Design review of a minibinder against ubiquitin-related modifier 1

The binder covered a mixed surface on ubiquitin-related modifier 1 from Sordariomycetidae. Strands bearing leucine and valine ran between an acidic stretch of loops and short helix on one side and the target's C-terminal tail on the other. Every structure and outcome here was computed, and none rests on a binding measurement.

Target sequence: MSPDAAASSTVSQAVVPPPTAHPAATAAAAAAAATPPSEKQHAPTLGIVVEFSGGLEMLFSHQVRHQLALPNADDQGSPATIAFLIGYLCRHAMKDARRHLFVLDGHLRPGILVLINDADWELEGEEEYVIQPGDNILFVSTLHGG

Starting binder, 63 residues: QSRANAEKYAGFSQQEKKGIAIPKLRRMLAQAYEDYKVNGKLTREEYEFAARVITELIPRVAR

Co-folded model of the target and the binder:
Amino acid sequence: MSPDAAASSTVSQAVVPPPTAHPAATAAAAAAAATPPSEKQHAPTLGIVVEFSGGLEMLFSHQVRHQLALPNADDQGSPATIAFLIGYLCRHAMKDARRHLFVLDGHLRPGILVLINDADWELEGEEEYVIQPGDNILFVSTLHGG
Amino acid sequence: QSRANAEKYAGFSQQEKKGIAIPKLRRMLAQAYEDYKVNGKLTREEYEFAARVITELIPRVAR
Repeated sequence: MSPDAAASSTVSQAVVPPPTAHPAATAAAAAAAATPPSEKQHAPTLGIVVEFSGGLEMLFSHQVRHQLALPNADDQGSPATIAFLIGYLCRHAMKDARRHLFVLDGHLRPGILVLINDADWELEGEEEYVIQPGDNILFVSTLHGG
Repeated sequence: QSRANAEKYAGFSQQEKKGIAIPKLRRMLAQAYEDYKVNGKLTREEYEFAARVITELIPRVAR
């Protein structure tokens, strides 16, 4: 389940939103707003969640959970992979000079685990996995980082 | 190497893939202990940190 930005606690627990007990009523509210779609269609981005643990969050504004609108492709038009995401995080989200605690020699620092939707990234193709809308990517350092 | 693993598991459901991570996490925990107690590759503090992180992941993956 993809968590919302910082509001995940308001949704993730018993999100017993009785609000969906009557899909017709909830859908009717949405259908009653069957005005033209209000969704903006501008930049091709993927809505994903990135999480950090094992101290890595200190590099990223001390924020464990990041809701991102990730570009769906790099500057060359290639699909956004985990490798692209790693570089994106370094360029746009990292707020700490200790980059080597995350990336070393162009790759994730050894000892960092990556879970893609709670599965080990080794099963999904590691850095070559093409990120999908709604993905939850967790980076976990098992190294004593500091 | 990563492509070979992705192809090997391409037919697995997400639940099956998550289940494969548990034994890996347990092996990593056991290896960290061995690296601390037997091989001298980790200090106690390094082992305790790794063990805590790995142990906290297990319930998440098992869900």

The binder's first helix lay along target L123 to E128. Its second helix met the acidic stretch from target D118 to E124 and reached L113. Its third crossed target L115, L138 and V140 and met the tail at T142 to H144. Each trial mutated the incumbent, meaning the best design so far, and all mutations refer to binder positions.

In trial 1, the Q14L variant looked, in the prediction, like neither a better nor a worse binder than the starting design. Q14, on the second helix, had hydrogen-bonded to the backbone of target I116 and N117. Leucine could not make those bonds but rested against N117, apparently an even exchange. The mutation was not kept.

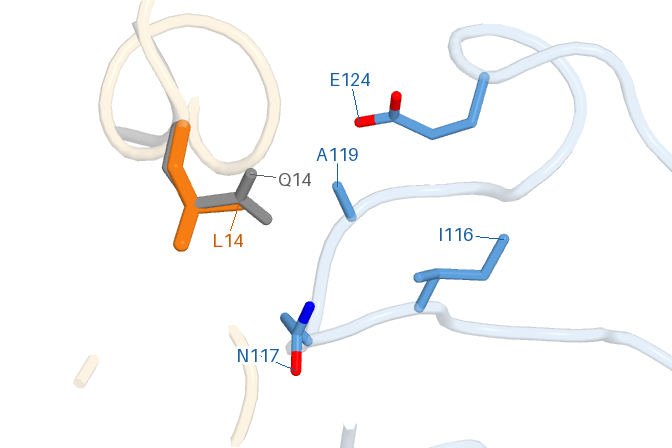
Q14L near target I116, N117, A119 and E124, with the old side chain gray, the new one orange and target residues blue, as in all the close-ups. Here and below, any dashes link polar atoms that lie close in one sampled model; only those that persist from model to model count as bonds in the text.

The K8Y variant of trial 2 was predicted to bind more tightly than the incumbent, and replaced it. Neither lysine nor tyrosine at this first-helix position made steady contact with the target, so the contacts did not explain the gain.

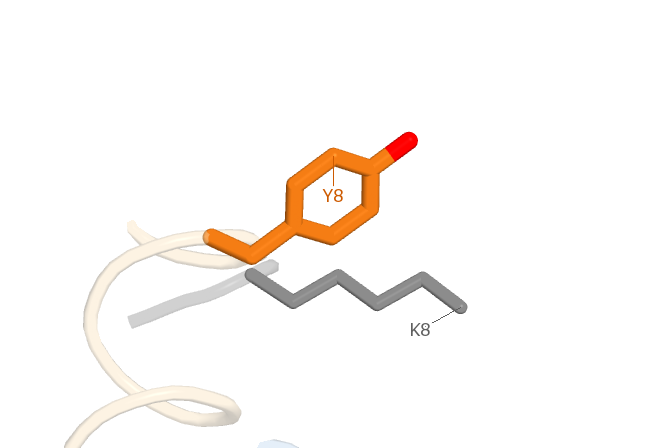
K8Y, with no target residue close enough to be drawn.

The predicted effect of F12L+A21L in trial 3 was stronger binding, and both mutations were carried forward. Loop position 12 had no steady target contact before or after. On the second helix, A21 had only grazed target D120, whereas leucine lay against both D120 and L115. Binder K18 also gained contact with target A119. A larger hydrophobic side chain reaching L115 was a plausible source of the gain, though neither mutation was tested alone.

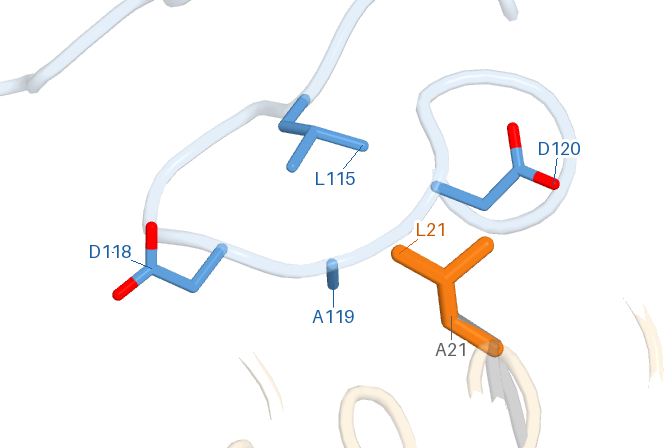
A21L beside target L115, D118, A119 and D120.

In trial 4, S2F+K18F was predicted to be highly detrimental to binding and was discarded. S2, at the start of the first helix, had sat against target G125 and E126, and K18, on the second, against D118 and A119. Neither phenylalanine held a steady contact. Bulky nonpolar rings probably suited these acidic loops poorly, but the loss could not be divided between them.

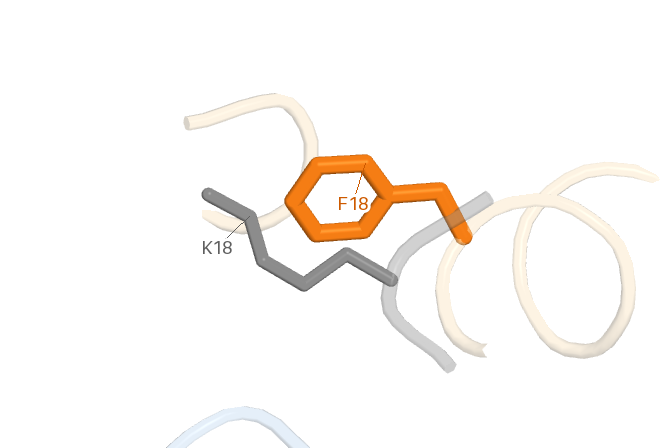
K18F, with the old binder laid onto the new pose and no target residue close enough to be drawn.

With K17Y+A50R in trial 5, predicted affinity went sharply down, and the incumbent stayed. K17, on the second helix, had lain along target L123 and formed a salt bridge with E124. Tyrosine touched L123 and A119 but had no charge for that bridge. On the third helix, arginine turned the faint contact of A50 with target T142 into close contact and a backbone hydrogen bond, and binder E46 reached target H144. However, binder Q14 lost its bond to target N117, and K18 came off D118 and A119. The losses along the acidic stretch seemed to outweigh the gains at the tail.

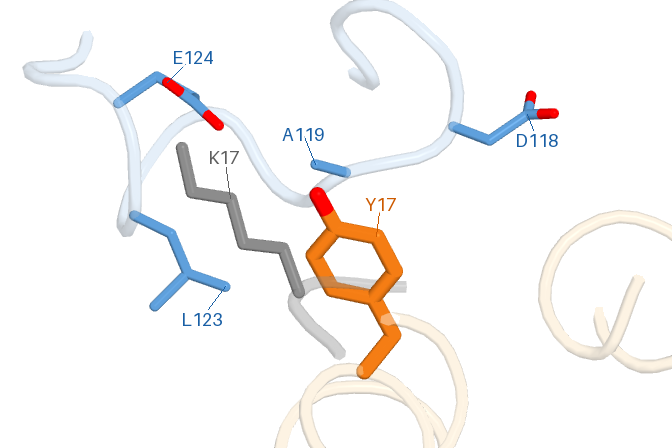
K17Y among target D118, A119, L123 and E124.

The R3H+Y9M+K18W variant of trial 6 looked like a far worse binder in the model and was set aside. Histidine gave up the salt bridge from R3 to target E128, while methionine preserved the contact of Y9 with target L123. Tryptophan at position 18 kept target D118 but not A119. Binder S2 and A6 also lost their contacts with target E124 to E126, and new ones from binder K17, V53 and V61 did not compensate. A loosened first helix and less positive charge were both possible causes.

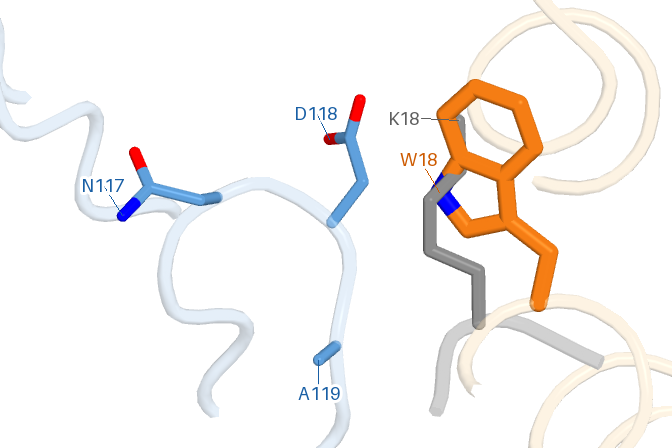
K18W next to target N117, D118 and A119.

Trial 7 gave N5I+K18R+L21K, which was expected to bind far less tightly than the incumbent and was dropped. No reliable bound arrangement emerged, so only the old contacts could be read. N5, on the first helix, had hydrogen-bonded to the backbone of target E122, which an isoleucine side chain cannot do. L21K put a charge where leucine had met target L115. K18R conserved the charge near target D118, but its own effect could not be separated.

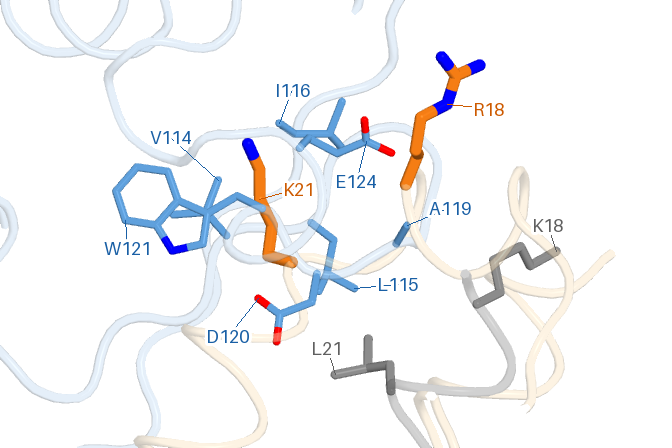
L21K and K18R, with the variant laid onto the earlier design's pose, amid target V114, L115, I116, A119, D120, W121 and E124.

The predicted effect of K24R+F49S in trial 8 was much weaker binding, and neither mutation was retained. On the second helix, arginine maintained the salt bridges of K24 to target D120 and E122. On the third, F49 had nestled against target G54, T142, L143 and H144, and serine held none of them. Binder R60 also traded contact with target L138 for D118, and M28 reached T142. Removal of the large ring was the likelier cause, although the mutations came as a pair.

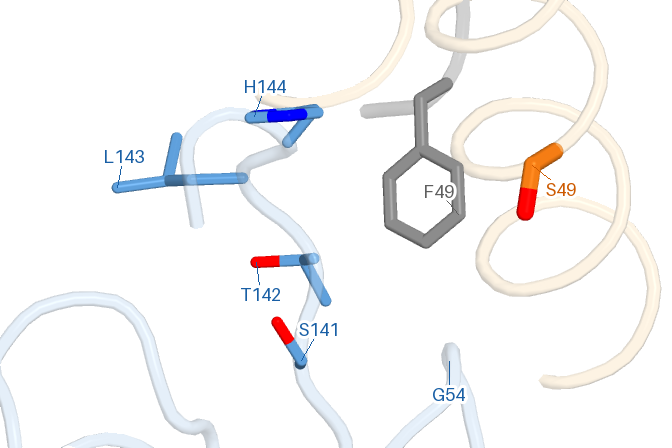
F49S near target G54, S141, T142, L143 and H144.

In trial 9, S2A was predicted to be neutral for binding, and serine stayed. Alanine sat against target G125 and E126 just as serine had, which suggested that a small side chain sufficed there without the hydroxyl.

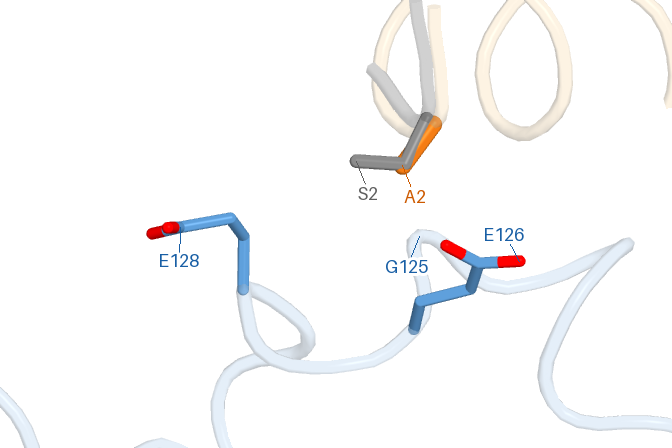
S2A beside target G125, E126 and E128.

With L12Y+Q14L+L21F in trial 10, predicted affinity went up, and this variant became the incumbent. Position 12 still made no steady target contact. L14 again exchanged backbone hydrogen bonds for contact with target N117, a change that had been neutral alone in trial 1. Phenylalanine at position 21 kept target L115 and D120 and added A119. Broader coverage by the ring was the most visible explanation, though no variant isolated it.

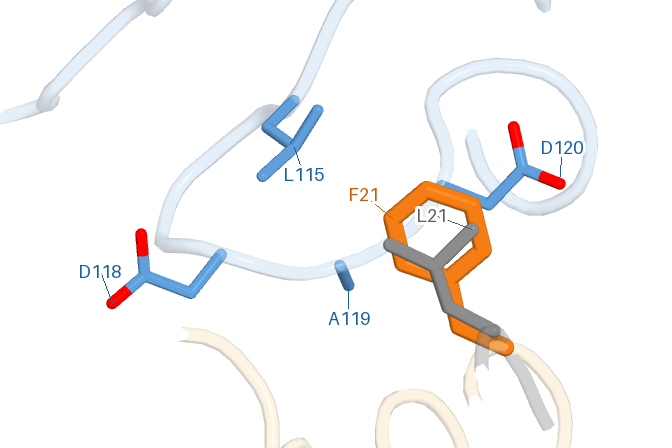
L21F against target L115, D118, A119 and D120.

The F49H variant of trial 11 looked like a worse binder in the prediction and was not adopted. Histidine left the site formed by target G54 and T142 to H144 and hydrogen-bonded to target E57 instead. The binder shifted, and its L14 lost target N117. This single mutation suggested that a smaller, polar ring could not stand in for phenylalanine, even with a new hydrogen bond.

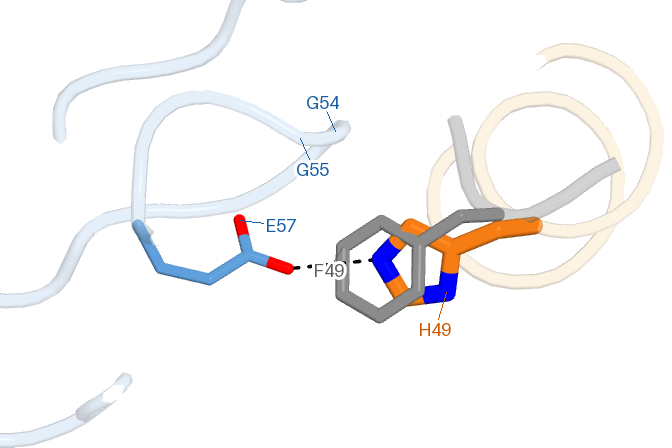
F49H, with the old binder laid onto the new pose, near target G54, G55 and E57.

The S2G+R60N+R63F variant of trial 12 was expected to bind much less tightly and was rejected. R60, on the third helix, had formed salt bridges with target E51 and D118, hydrogen-bonded to N136 and leaned on L138. The short, neutral asparagine did none of this. Glycine at position 2 lost a hydrogen bond to the backbone of target G125 and only skimmed that loop, while the terminal F63 lost arginine's faint contact with D118. The binder moved, gaining contacts through R3 and L14, while its F21 left target A119. Losing R60 was plausibly the main cost, but it was not tested alone.

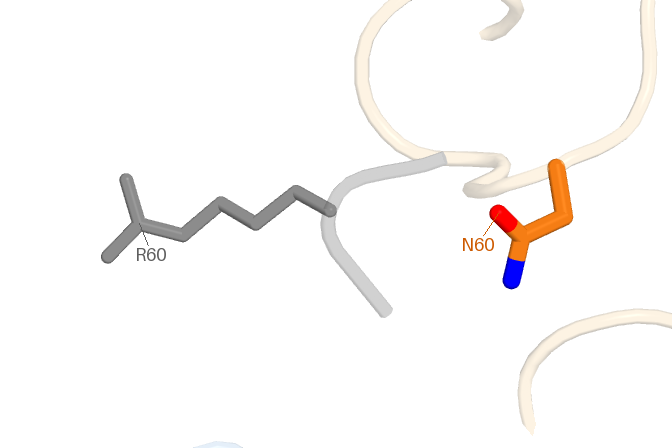
R60N, with the old binder laid onto the new pose and no target residue close enough to be drawn.

The predicted effect of N5K+K17I+V61Y in trial 13 was a large loss of binding, leaving the incumbent in place. The variant could not be placed on the target with confidence. It replaced N5, which had bonded to the backbone of target E122, and removed the charge that paired K17 with E124, as trial 5 had done. It also put a large ring at the end of the third helix, where V61 had only brushed target L115 and D118. Any of these could have contributed.

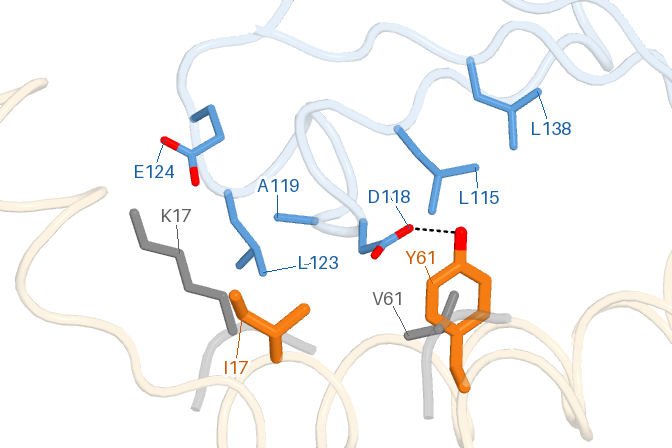
K17I and V61Y with target L115, D118, A119, L123, E124 and L138.

In trial 14, R3N+K18Y+F21Y was predicted to be strongly detrimental and was not kept. The bound arrangement was again too uncertain to interpret. The mutations removed the positive charges beside target E128 and D118 and added a hydroxyl to the ring that had covered L115, A119 and D120. Poorer charge matching was a reasonable inference, and tyrosine at position 21 could not be judged separately.

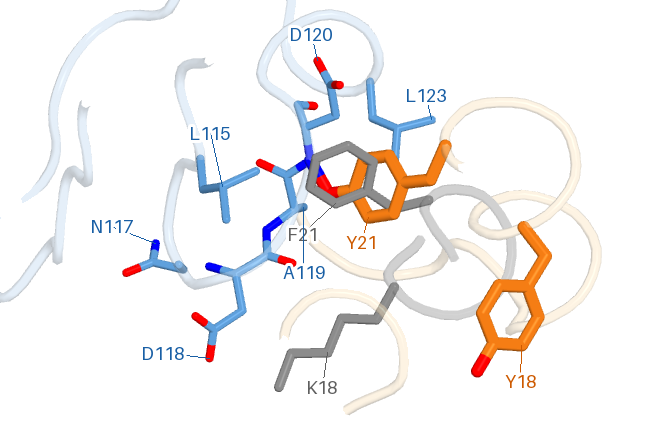
F21Y and K18Y with target L115, N117, D118, A119, D120 and L123.

With A6P+F49L+V53I in trial 15, predicted affinity went down, and the incumbent held. P6 kept alanine's contact with target E124 and added G125, although proline can distort a helix. On the third helix, I53 kept target T142 and added G54, but L49 only brushed H144. The binder shifted, its A4 meeting target E122 and its S2 leaving E126. Leucine appeared unable to fill the place of the ring, though the other mutations may have shared in the loss.

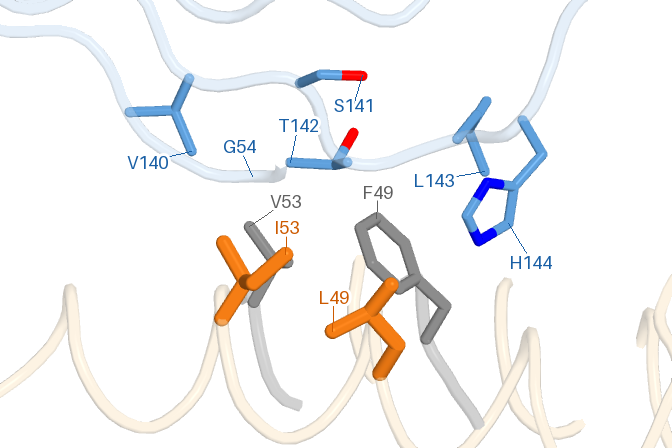
F49L and V53I near target G54, V140, S141, T142, L143 and H144.

The F21K+F49N variant of trial 16 looked like a far worse binder in the model and was discarded. It had no dependable placement on the target. Polar side chains had replaced both the ring over target L115 and the ring against G54 and the tail, probably removing nonpolar contact from two helices at once.

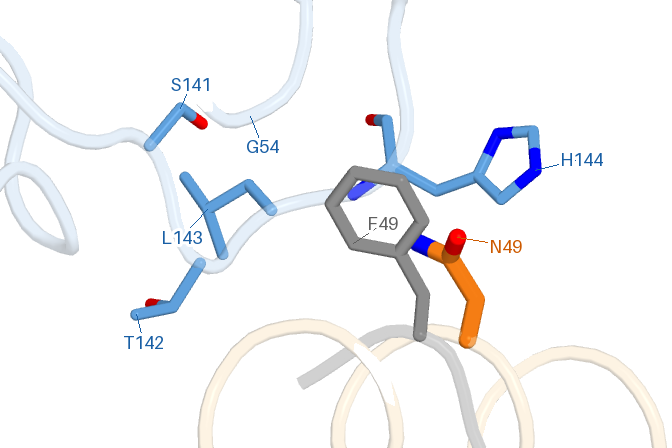
F49N, with the variant laid onto the earlier design's pose, near target G54, S141, T142, L143 and H144.

The best design was the variant from trial 10, which differed from the start by K8Y+F12Y+Q14L+A21F. It was predicted to bind far better than the starting design, with a confidently modelled interface.

Final binder: QSRANAEYYAGYSLQEKKGIFIPKLRRMLAQAYEDYKVNGKLTREEYEFAARVITELIPRVAR

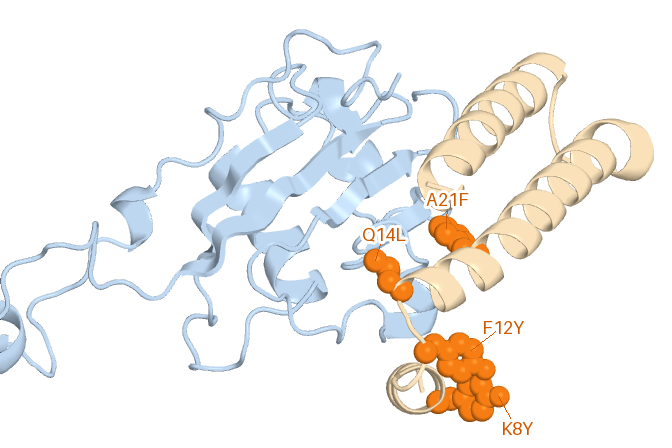
The whole final complex, with the target pale blue, the binder pale orange and the side chains that differ from the start as orange spheres.

The predictions favored two large hydrophobic side chains on the binder: F49 against target G54 and T142 to H144, and F21 over target L115, A119 and D120. The case for F49 was firmer, since every variant replacing it fared worse, including one single mutant. Binder Y9 and I20 on target L123, M28 on L113, V53 on T142, and L57 on L115 and V140 completed the nonpolar contact, though these were tested little or not at all.

Around that core, the predictions favored positive charge facing the target's acidic residues: binder R3 at E128, K17 at E124, K18 near D118, K24 at D120 and E122, and R60 at E51 and D118. They also favored keeping binder N5 for its bond to the target backbone. This evidence came from combined mutations, so individual contributions remained uncertain. Binder position 2 accepted serine or alanine, position 14 accepted glutamine or leucine, and Y8 helped for reasons the contacts did not show. The changes to avoid, on these predictions, were smaller or polar residues at binder position 49, lysine at 21, aromatic rings at 2, 17 or 18, and loss of the positive charges along the acidic stretch.